# Nanobody replacements against a Rubrobacter HicB antitoxin

A phenylalanine projecting from a helix marked this site on the HicB family antitoxin of a Rubrobacter type II toxin-antitoxin system. Beside that helix lay a set of strands and an acidic loop. Every structure and outcome below was computed, and no affinity was measured.

Target sequence, possibly a single domain: MEKRSETMRRFAVAIHPDPEDGGFVASIPSLPGVYGQGETEEEALEDVKAALEFTLESMAERGEELPAGDEIVRELAV

Starting nanobody, 122 residues: QVQLQESGGGLVQAGGSLRLSCAASGNTRRLYYMGWYRQAPGKEREFVASIFKNGDTNYADSVKGRFTISRDNAKNTVYLQMNSLKPEDTAVYYCAVARNFLNLMNGEGRYWGQGTQVTVSS

Co-folded model of the target and the binder:
């Protein structure tokens, strides 16, 4: 029942601490080449959001079909 | 506290190639993004290409397919291979480095080189 036009596109974000250089690196597993960095997880998240918005805008300017986003995201504890 | 030294610019005929280099020195530990911008006379400086620490790249539409960015993390050096050059590519090319994407694109934490002239004659 959910339609993409009625909700914001959703993307899973992976955020990892960087043990060598400190801070955090964020990536979007479903969209290679989109990364962010920050001193905190929140800064990394904000940074990767900006990178994602840039990538989507560039795709739109080229006339490419925008990705729908990740429809269902779940975490699994192991 | 980061110093950037570009090289490789020059005069080339349309259809030709050039390879730009930029070496970073100083406090380089957290330079996740390296990239290139360019500025033609009378125009604003515009994004050309960027490369993340792991090697993933991004390009402006106007250069995609013709330019290739790469980096050597051990040397803190970024390269721009420019092929199929057009007169429209004539500009001063600036190396840029930043901790993150926002800094590279819009931010106060971005460091610039002095620029290297690329002139493409028709």
């Amino acid at each position: 029942m959910e339609k993409r036009s009625e909700t914001m596109r959703r993307f899973a974000v992976a955020i990892h601490p960087d043990p060598e250089d400190g801070g955090f690196v964020a990536s979007i597993p479903s969209l290679p080449g989109v990364y962010g960095q920050g001193e905190t997880e929140e800064e990394a998240l904000e940074d990767v959001k900006a990178a994602l918005e840039f990538t989507l805008e560039s795709m739109a300017e080229r006339g490419e079909e925008l990705p729908a986003g990740d429809e269902i995201v779940r975490e699994l504890a192991v | 506290q980061v110093q950037l030294q570009e090289s490789g610019g020059g005069l080339v005929q349309a259809g030709g190639s050039l390879r730009l280099s930029c070496a970073a020195s100083g406090n380089t530990r957290r330079l996740y993004y390296m990239g290139w911008y360019r500025q033609a006379p009378g125009k604003e400086r515009e994004f050309v290409a960027s490369i993340f620490k792991n090697g993933d790249t991004n390009y402006a539409d106007s250069v995609k397919g013709r330019f290739t960015i790469s980096r050597d993390n051990a040397k803190n050096t970024v390269y721009l291979q420019m092929n199929s050059l057009k007169p429209e590519d004539t500009a001063v090319y600036y190396c840029a480095v930043a901790r993150n994407f926002l800094n590279l694109m819009n931010g106060e934490g971005r460091y610039w080189g002095q620029g290297t002239q690329v002139t493409v004659s028709s």

Numbering runs sequentially along each chain, without an antibody scheme. In the starting model, the binder's CDR1 faced target Asp18, Asp21 and Glu39, CDR2 covered target Tyr35, and CDR3 followed the target helix from Asp47 to Phe54. Each variant was made from the best design so far, the current lead.

## N100E

Binder Asn100, in CDR3, hydrogen-bonded to the backbone of target Gln37 and rested against Asp47. Judged against the starting design, N100E conferred diminished predicted binding. The glutamate lost the Gln37 contact and sat close to target Asp47, so charge repulsion probably added to the cost of the missing hydrogen bond.

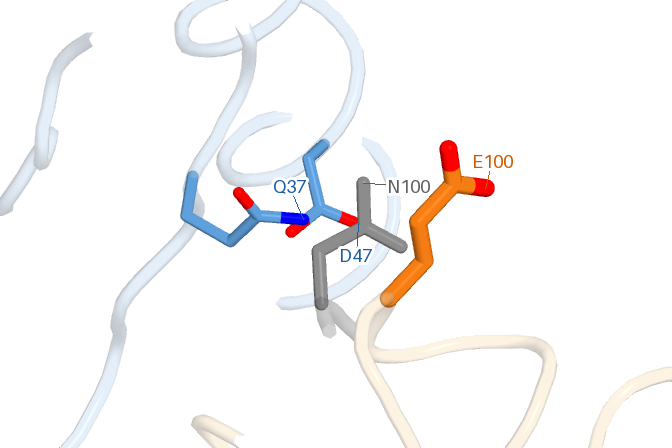
N100E beside target Gln37 and Asp47, with the old side chain gray, the new one orange and target residues blue. In every panel, a dashed line is a polar contact in that particular model; only those that persist from model to model count as bonds in the text.

## R30L

Binder Arg30, in CDR1, formed a salt bridge with target Glu39 and a hydrogen bond to the Asp21 backbone. The predicted affinity of the R30L variant came out behind the starting design. The complex could not be modelled reliably, but leucine has neither the charge nor the side-chain donors that those contacts used.

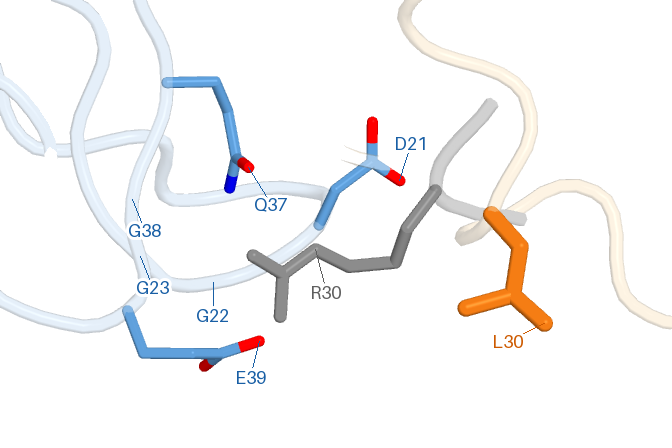
R30L near target Asp21, Gln37 and Glu39.

## L102F

In CDR3, binder Leu102 lay against target Asp47 and Ala50, with its backbone hydrogen-bonded to Asp47. With L102F, the target was expected to be held more weakly. No dependable binding geometry emerged. The rigid ring may have been too bulky for a position so close to the helix.

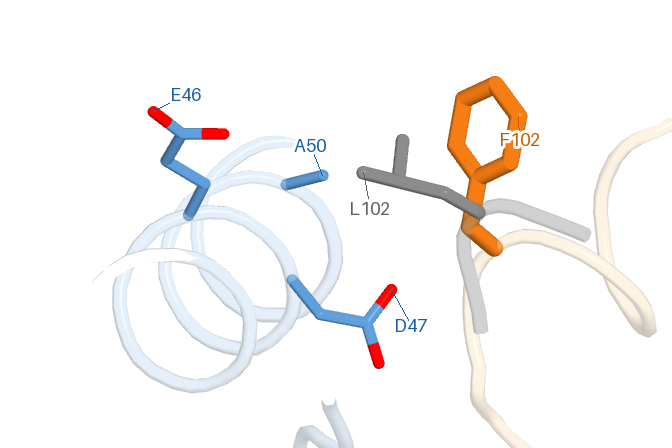
L102F with target Glu46, Asp47 and Ala50.

## N58M

Binder Asn58, in CDR2, only grazed target Phe54 and Thr55. Judged against the starting design, N58M conferred improved predicted binding, and this variant became the current lead. Met58 settled against target Phe54. A longer, flexible, nonpolar side chain probably covered the aromatic ring better than a short amide could.

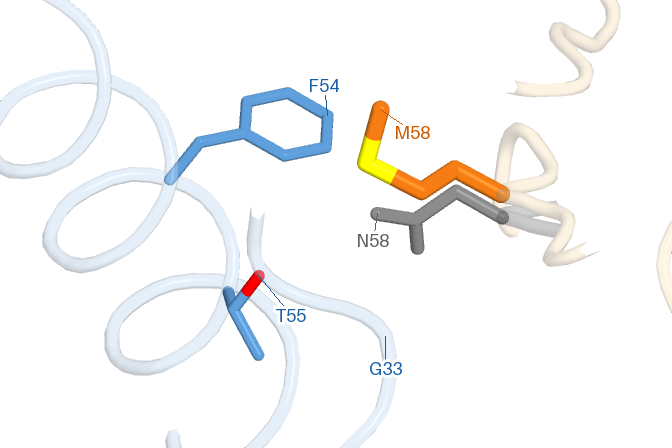
N58M with target Gly33, Phe54 and Thr55.

## K53H/F101E

Binder Lys53, in CDR2, made salt bridges with target Asp18 and Asp21. Binder Phe101, in CDR3, lay across target Ala50, Ala51 and Phe54, its backbone bonded to Asp47. The computed affinity of K53H/F101E came out far behind the current lead.

The binder could not be placed with confidence. Mostly neutral histidine is a poor partner for carboxylates, and glutamate is costly to bury on a nonpolar surface, so either replacement or both could have been responsible.

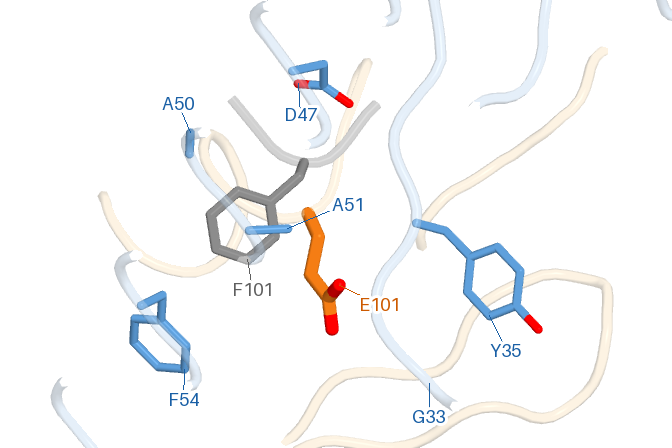
F101E laid onto the earlier design's pose, near target Asp47, Ala50, Ala51 and Phe54.

## Y32W

Binder Tyr32, in CDR1, hydrogen-bonded to target Asp18 and leaned on Val25 and Gln37. Were Y32W adopted, the prediction was that the target would be held far more weakly. There was no trustworthy model to inspect. Losing the hydroxyl or accommodating a larger ring may have been costly in this background.

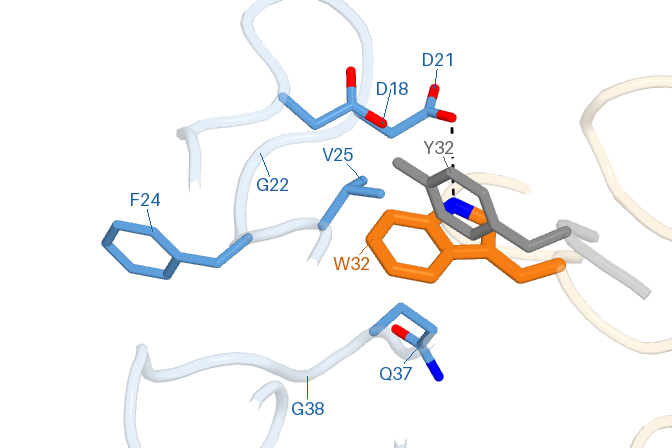
Y32W among target Asp18, Asp21, Val25 and Gln37.

## Y32N/N100H

These replacements removed the ring of binder Tyr32 from target Val25 and Gln37, and the amide of binder Asn100 from between target Gln37 and Asp47. Against the current lead, Y32N/N100H conferred greatly diminished predicted binding. The arrangement of the chains was uncertain. Disturbing both neighbours of target Gln37 was a plausible cause, though their effects could not be separated.

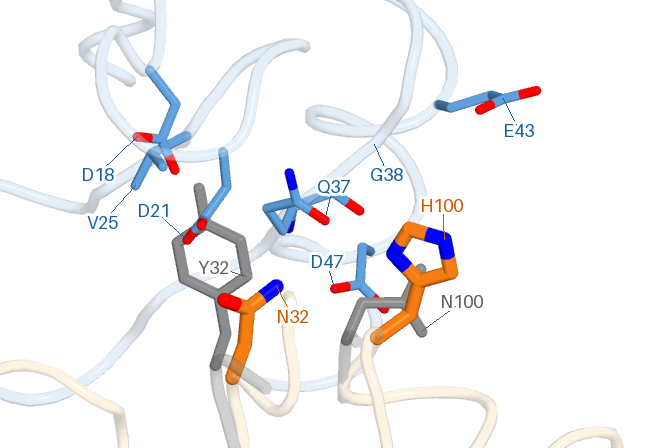
Y32N and N100H with target Asp18, Val25, Gln37 and Asp47.

## R29Y/N100I

Binder Arg29, in CDR1, paired with target Asp21 and bonded to the Glu20 backbone, while binder Asn100 bonded to the backbone of target Gln37. The predicted affinity of R29Y/N100I fell far behind the current lead. No reliable complex was obtained. The pair removed a positive charge and a hydrogen-bonding amide, either of which may have mattered on this acidic surface.

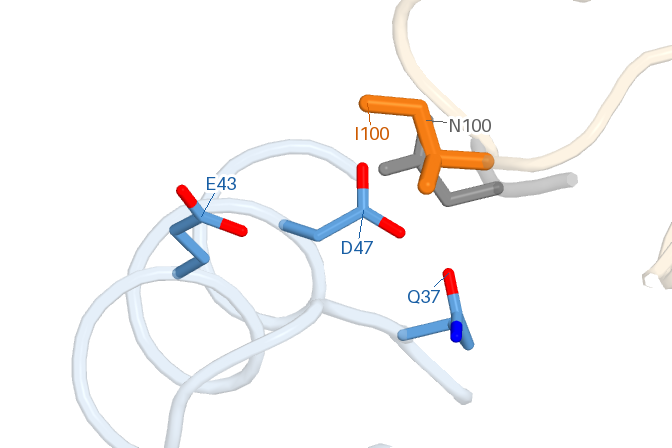
N100I beside target Gln37, Glu43 and Asp47.

## R30L on the N58M background

In the current lead, binder Arg30 engaged the target through its salt bridge to Glu39. With R30L made here, the target was predicted to be held far more weakly. Leu30 found no lasting contact. Together with the earlier leucine variant, this suggested that the position needed a long, charged group to engage the acidic patch.

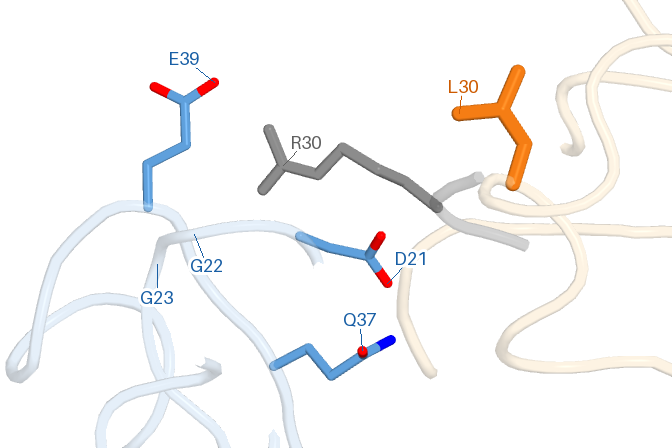
R30L with target Asp21, Gly22, Gln37 and Glu39.

## F101Y/L102E

Binder Phe101 and Leu102 together covered target Ala50, Ala51 and Phe54, and both bonded through their backbones to Asp47. Judged against the current lead, F101Y/L102E conferred much poorer modelled binding.

Tyr101 still touched target Ala51 and Phe54, but the backbone bonds to Asp47 disappeared. Glu102 moved against target Phe54, and binder Met58 lost its contact there. New CDR1 hydrogen bonds to the acidic loop did not compensate. The added polarity probably suited this helix face poorly, though neither replacement was tested alone.

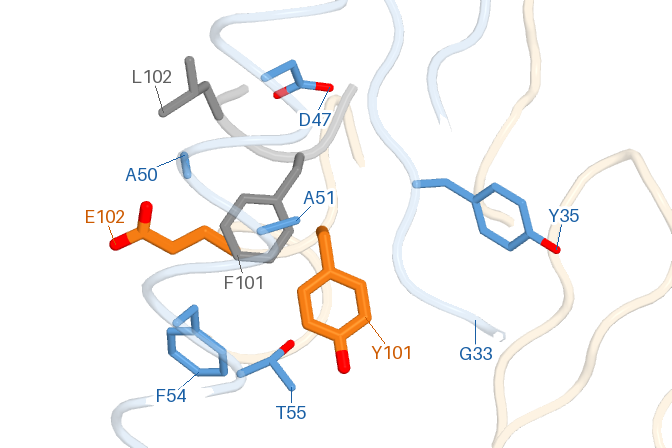
F101Y and L102E along target Asp47, Ala50, Ala51 and Phe54.

## N54G

Binder Asn54, in CDR2, touched target Tyr35 and hydrogen-bonded to it. The expected affinity of N54G came out behind the current lead. Gly54 made no persistent contact, so the lost side-chain interaction was the simplest explanation, perhaps along with a more flexible loop.

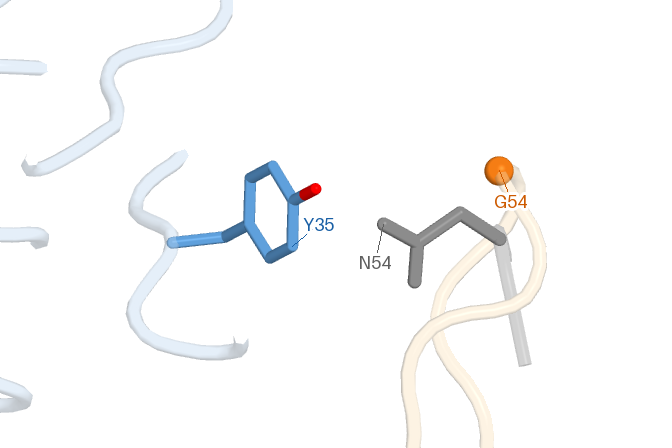
N54G next to target Tyr35.

## Y32W/D56Y

Binder Tyr32 bonded to target Asp18 and touched Val25 and Gln37. Binder Asp56, in CDR2, lay against target Gly33 and Tyr35 and hydrogen-bonded to both. With Y32W/D56Y, the target was predicted to be held more tightly, and both replacements joined N58M in the current lead.

Trp32 and Tyr56 kept their predecessors' packing partners but not their hydrogen bonds. Binder Arg30 gained hydrogen bonds to target Gln37 and the backbones of Gly22 and Gly38, while binder Tyr33 and Asn54 lost theirs to target Tyr35.

Y32W alone had fared far worse on the same parent, so the tryptophan's acceptability appeared to depend on position 56. Perhaps the two rings together seated the loops differently. D56Y was never tried alone, leaving open whether Trp32 helped or was merely tolerated.

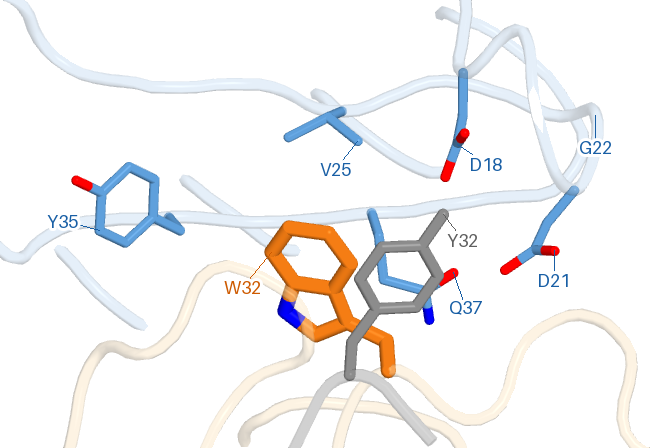
Y32W with target Asp18, Val25, Tyr35 and Gln37.

## Y56G

Binder Tyr56 now rested on target Gly33 and Tyr35. Judged against the current lead, Y56G conferred diminished predicted binding. Glycine only brushed those residues. Binder Trp32 picked up contacts with target Asp18, Asp21 and Gln37, but binder Arg30 lost its newly gained hydrogen bonds. The ring at 56 therefore seemed to influence how CDR1 sat, besides supplying its own packing.

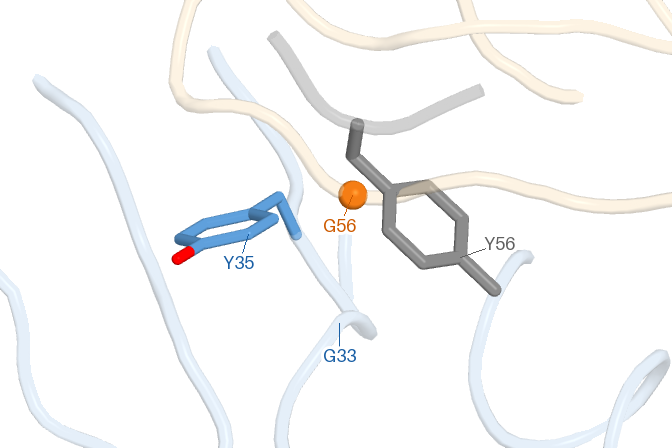
Y56G beside target Gly33 and Tyr35.

## K53H/R99T

In the current lead, binder Lys53 formed salt bridges with target Asp18, Glu20 and Asp21, and the backbone of binder Arg99, in CDR3, bonded to target Gln37. The predicted affinity of K53H/R99T came out far behind.

The binder shifted. Thr99 hydrogen-bonded to target Gln37, but His53 made no stable contact, and binder Arg30 traded several interactions for a salt bridge to target Asp18. Removing positive charge opposite an acidic site was a likely cause, although K53H was never isolated.

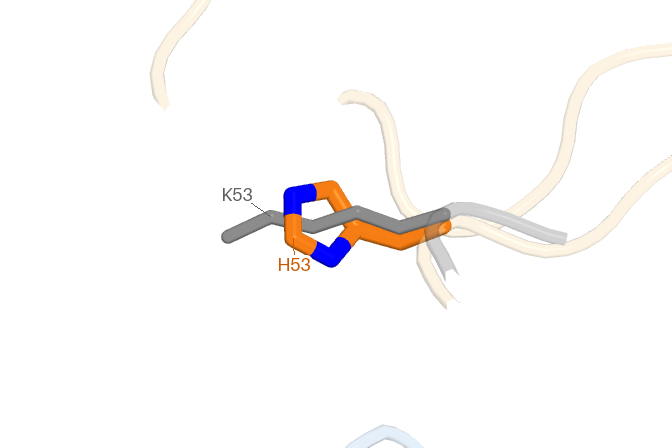
K53H with the old binder laid onto the new pose and no target residue near enough to draw.

## Y56M

This replacement put methionine where the ring of binder Tyr56 met target Gly33 and Tyr35. Were Y56M adopted, the target was expected to be held far more weakly. Met56 had no consistent partner, and binder Arg30 lost its salt bridge to target Glu39. A flat ring seemed to matter more than hydrophobicity alone, though the contacts did not clearly explain why methionine cost more than glycine.

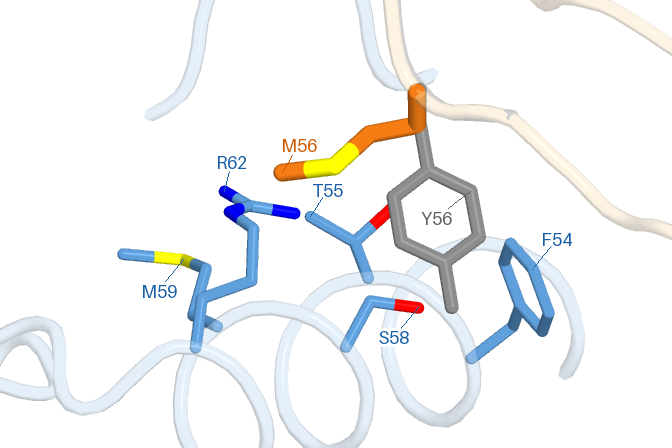
Y56M with the old binder laid onto the new pose, near target Phe54, Thr55, Ser58, Met59 and Arg62.

## Y33D/F52M

Binder Tyr33, in CDR1, touched target Gln37 and hydrogen-bonded to Asp47, while binder Phe52, in CDR2, lay against target Tyr35. Relative to the current lead, Y33D/F52M conferred greatly diminished computed binding.

The binder changed position, leaving Asp33 without a steady partner and Met52 against target Ala51 and Phe54. Repulsion from target Asp47 and the loss of aromatic packing could each have contributed.

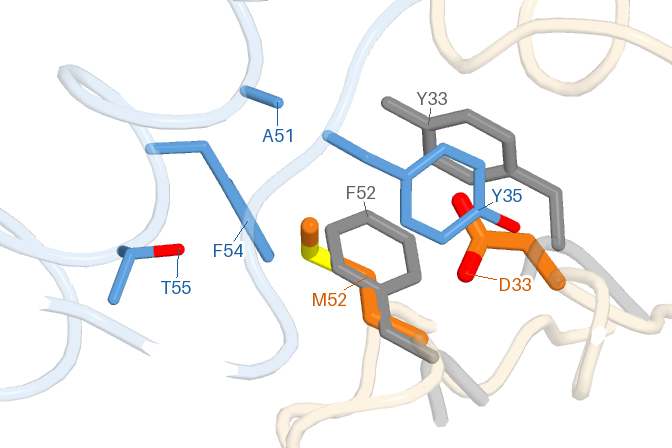
Y33D and F52M with the old binder laid onto the new pose, near target Tyr35, Ala51 and Phe54.

## N103D

Binder Asn103, in CDR3, had no sustained contact with the target. The predicted affinity of N103D came out ahead of the current lead, and the replacement was kept. Asp103 made no sustained contact either, and binder Phe101 lost its contact with target Ala50. These contacts did not explain the gain, although an effect on loop conformation was possible.

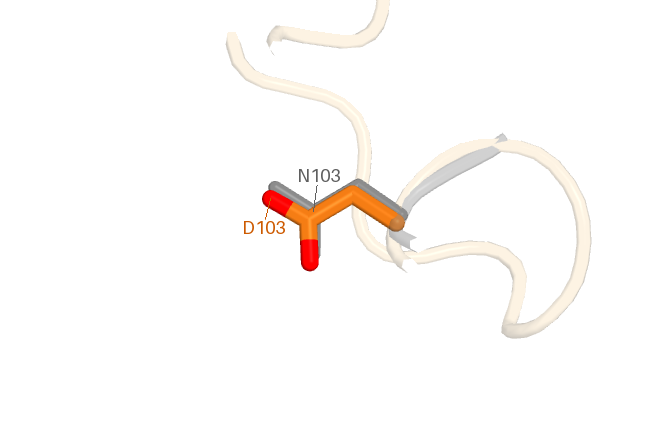
N103D, with no target residue close enough to draw.

## The final design: Y32W/D56Y/N58M/N103D

The best design overall carried these four replacements, and its predicted binding was far better than that of the starting nanobody. Its interface was modelled with confidence.

Final sequence: QVQLQESGGGLVQAGGSLRLSCAASGNTRRLWYMGWYRQAPGKEREFVASIFKNGYTMYADSVKGRFTISRDNAKNTVYLQMNSLKPEDTAVYYCAVARNFLDLMNGEGRYWGQGTQVTVSS

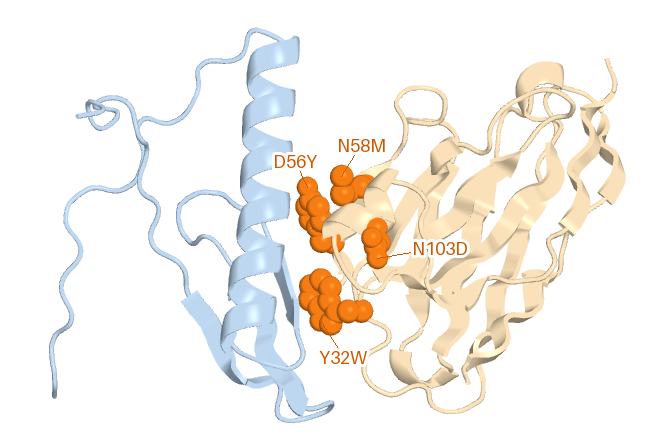
The whole final complex, with the target pale blue, the binder pale orange and side chains that differ from the start as orange spheres.

## What this target wants from a binder

Opposite target Asp18, Glu20, Asp21 and Glu39, the predictions favored long, positive side chains: binder Arg29, Arg30 and Lys53. The evidence was cleanest for Arg30, which was replaced alone in two backgrounds.

Across target Val25, Gly33, Tyr35 and Gln37, they favored aromatic rings at binder positions 32, 33, 52 and 56. Tyr56 had the most direct support, and Trp32 was favored only in its company. Nearby, binder Asn54 was preferred to glycine and Asn100 to glutamate.

On the helix bearing target Ala50, Ala51 and Phe54, the models favored nonpolar cover from binder Met58, Phe101 and Leu102, joined by the untested Met105. Leucine suited position 102 better than the bulkier phenylalanine.

The predictions argued against removing the positive charges, giving up the ring at 56, or placing carboxylates beside target Asp47 or on the nonpolar helix face. The only added acid they favored, binder Asp103, lay outside the contact surface.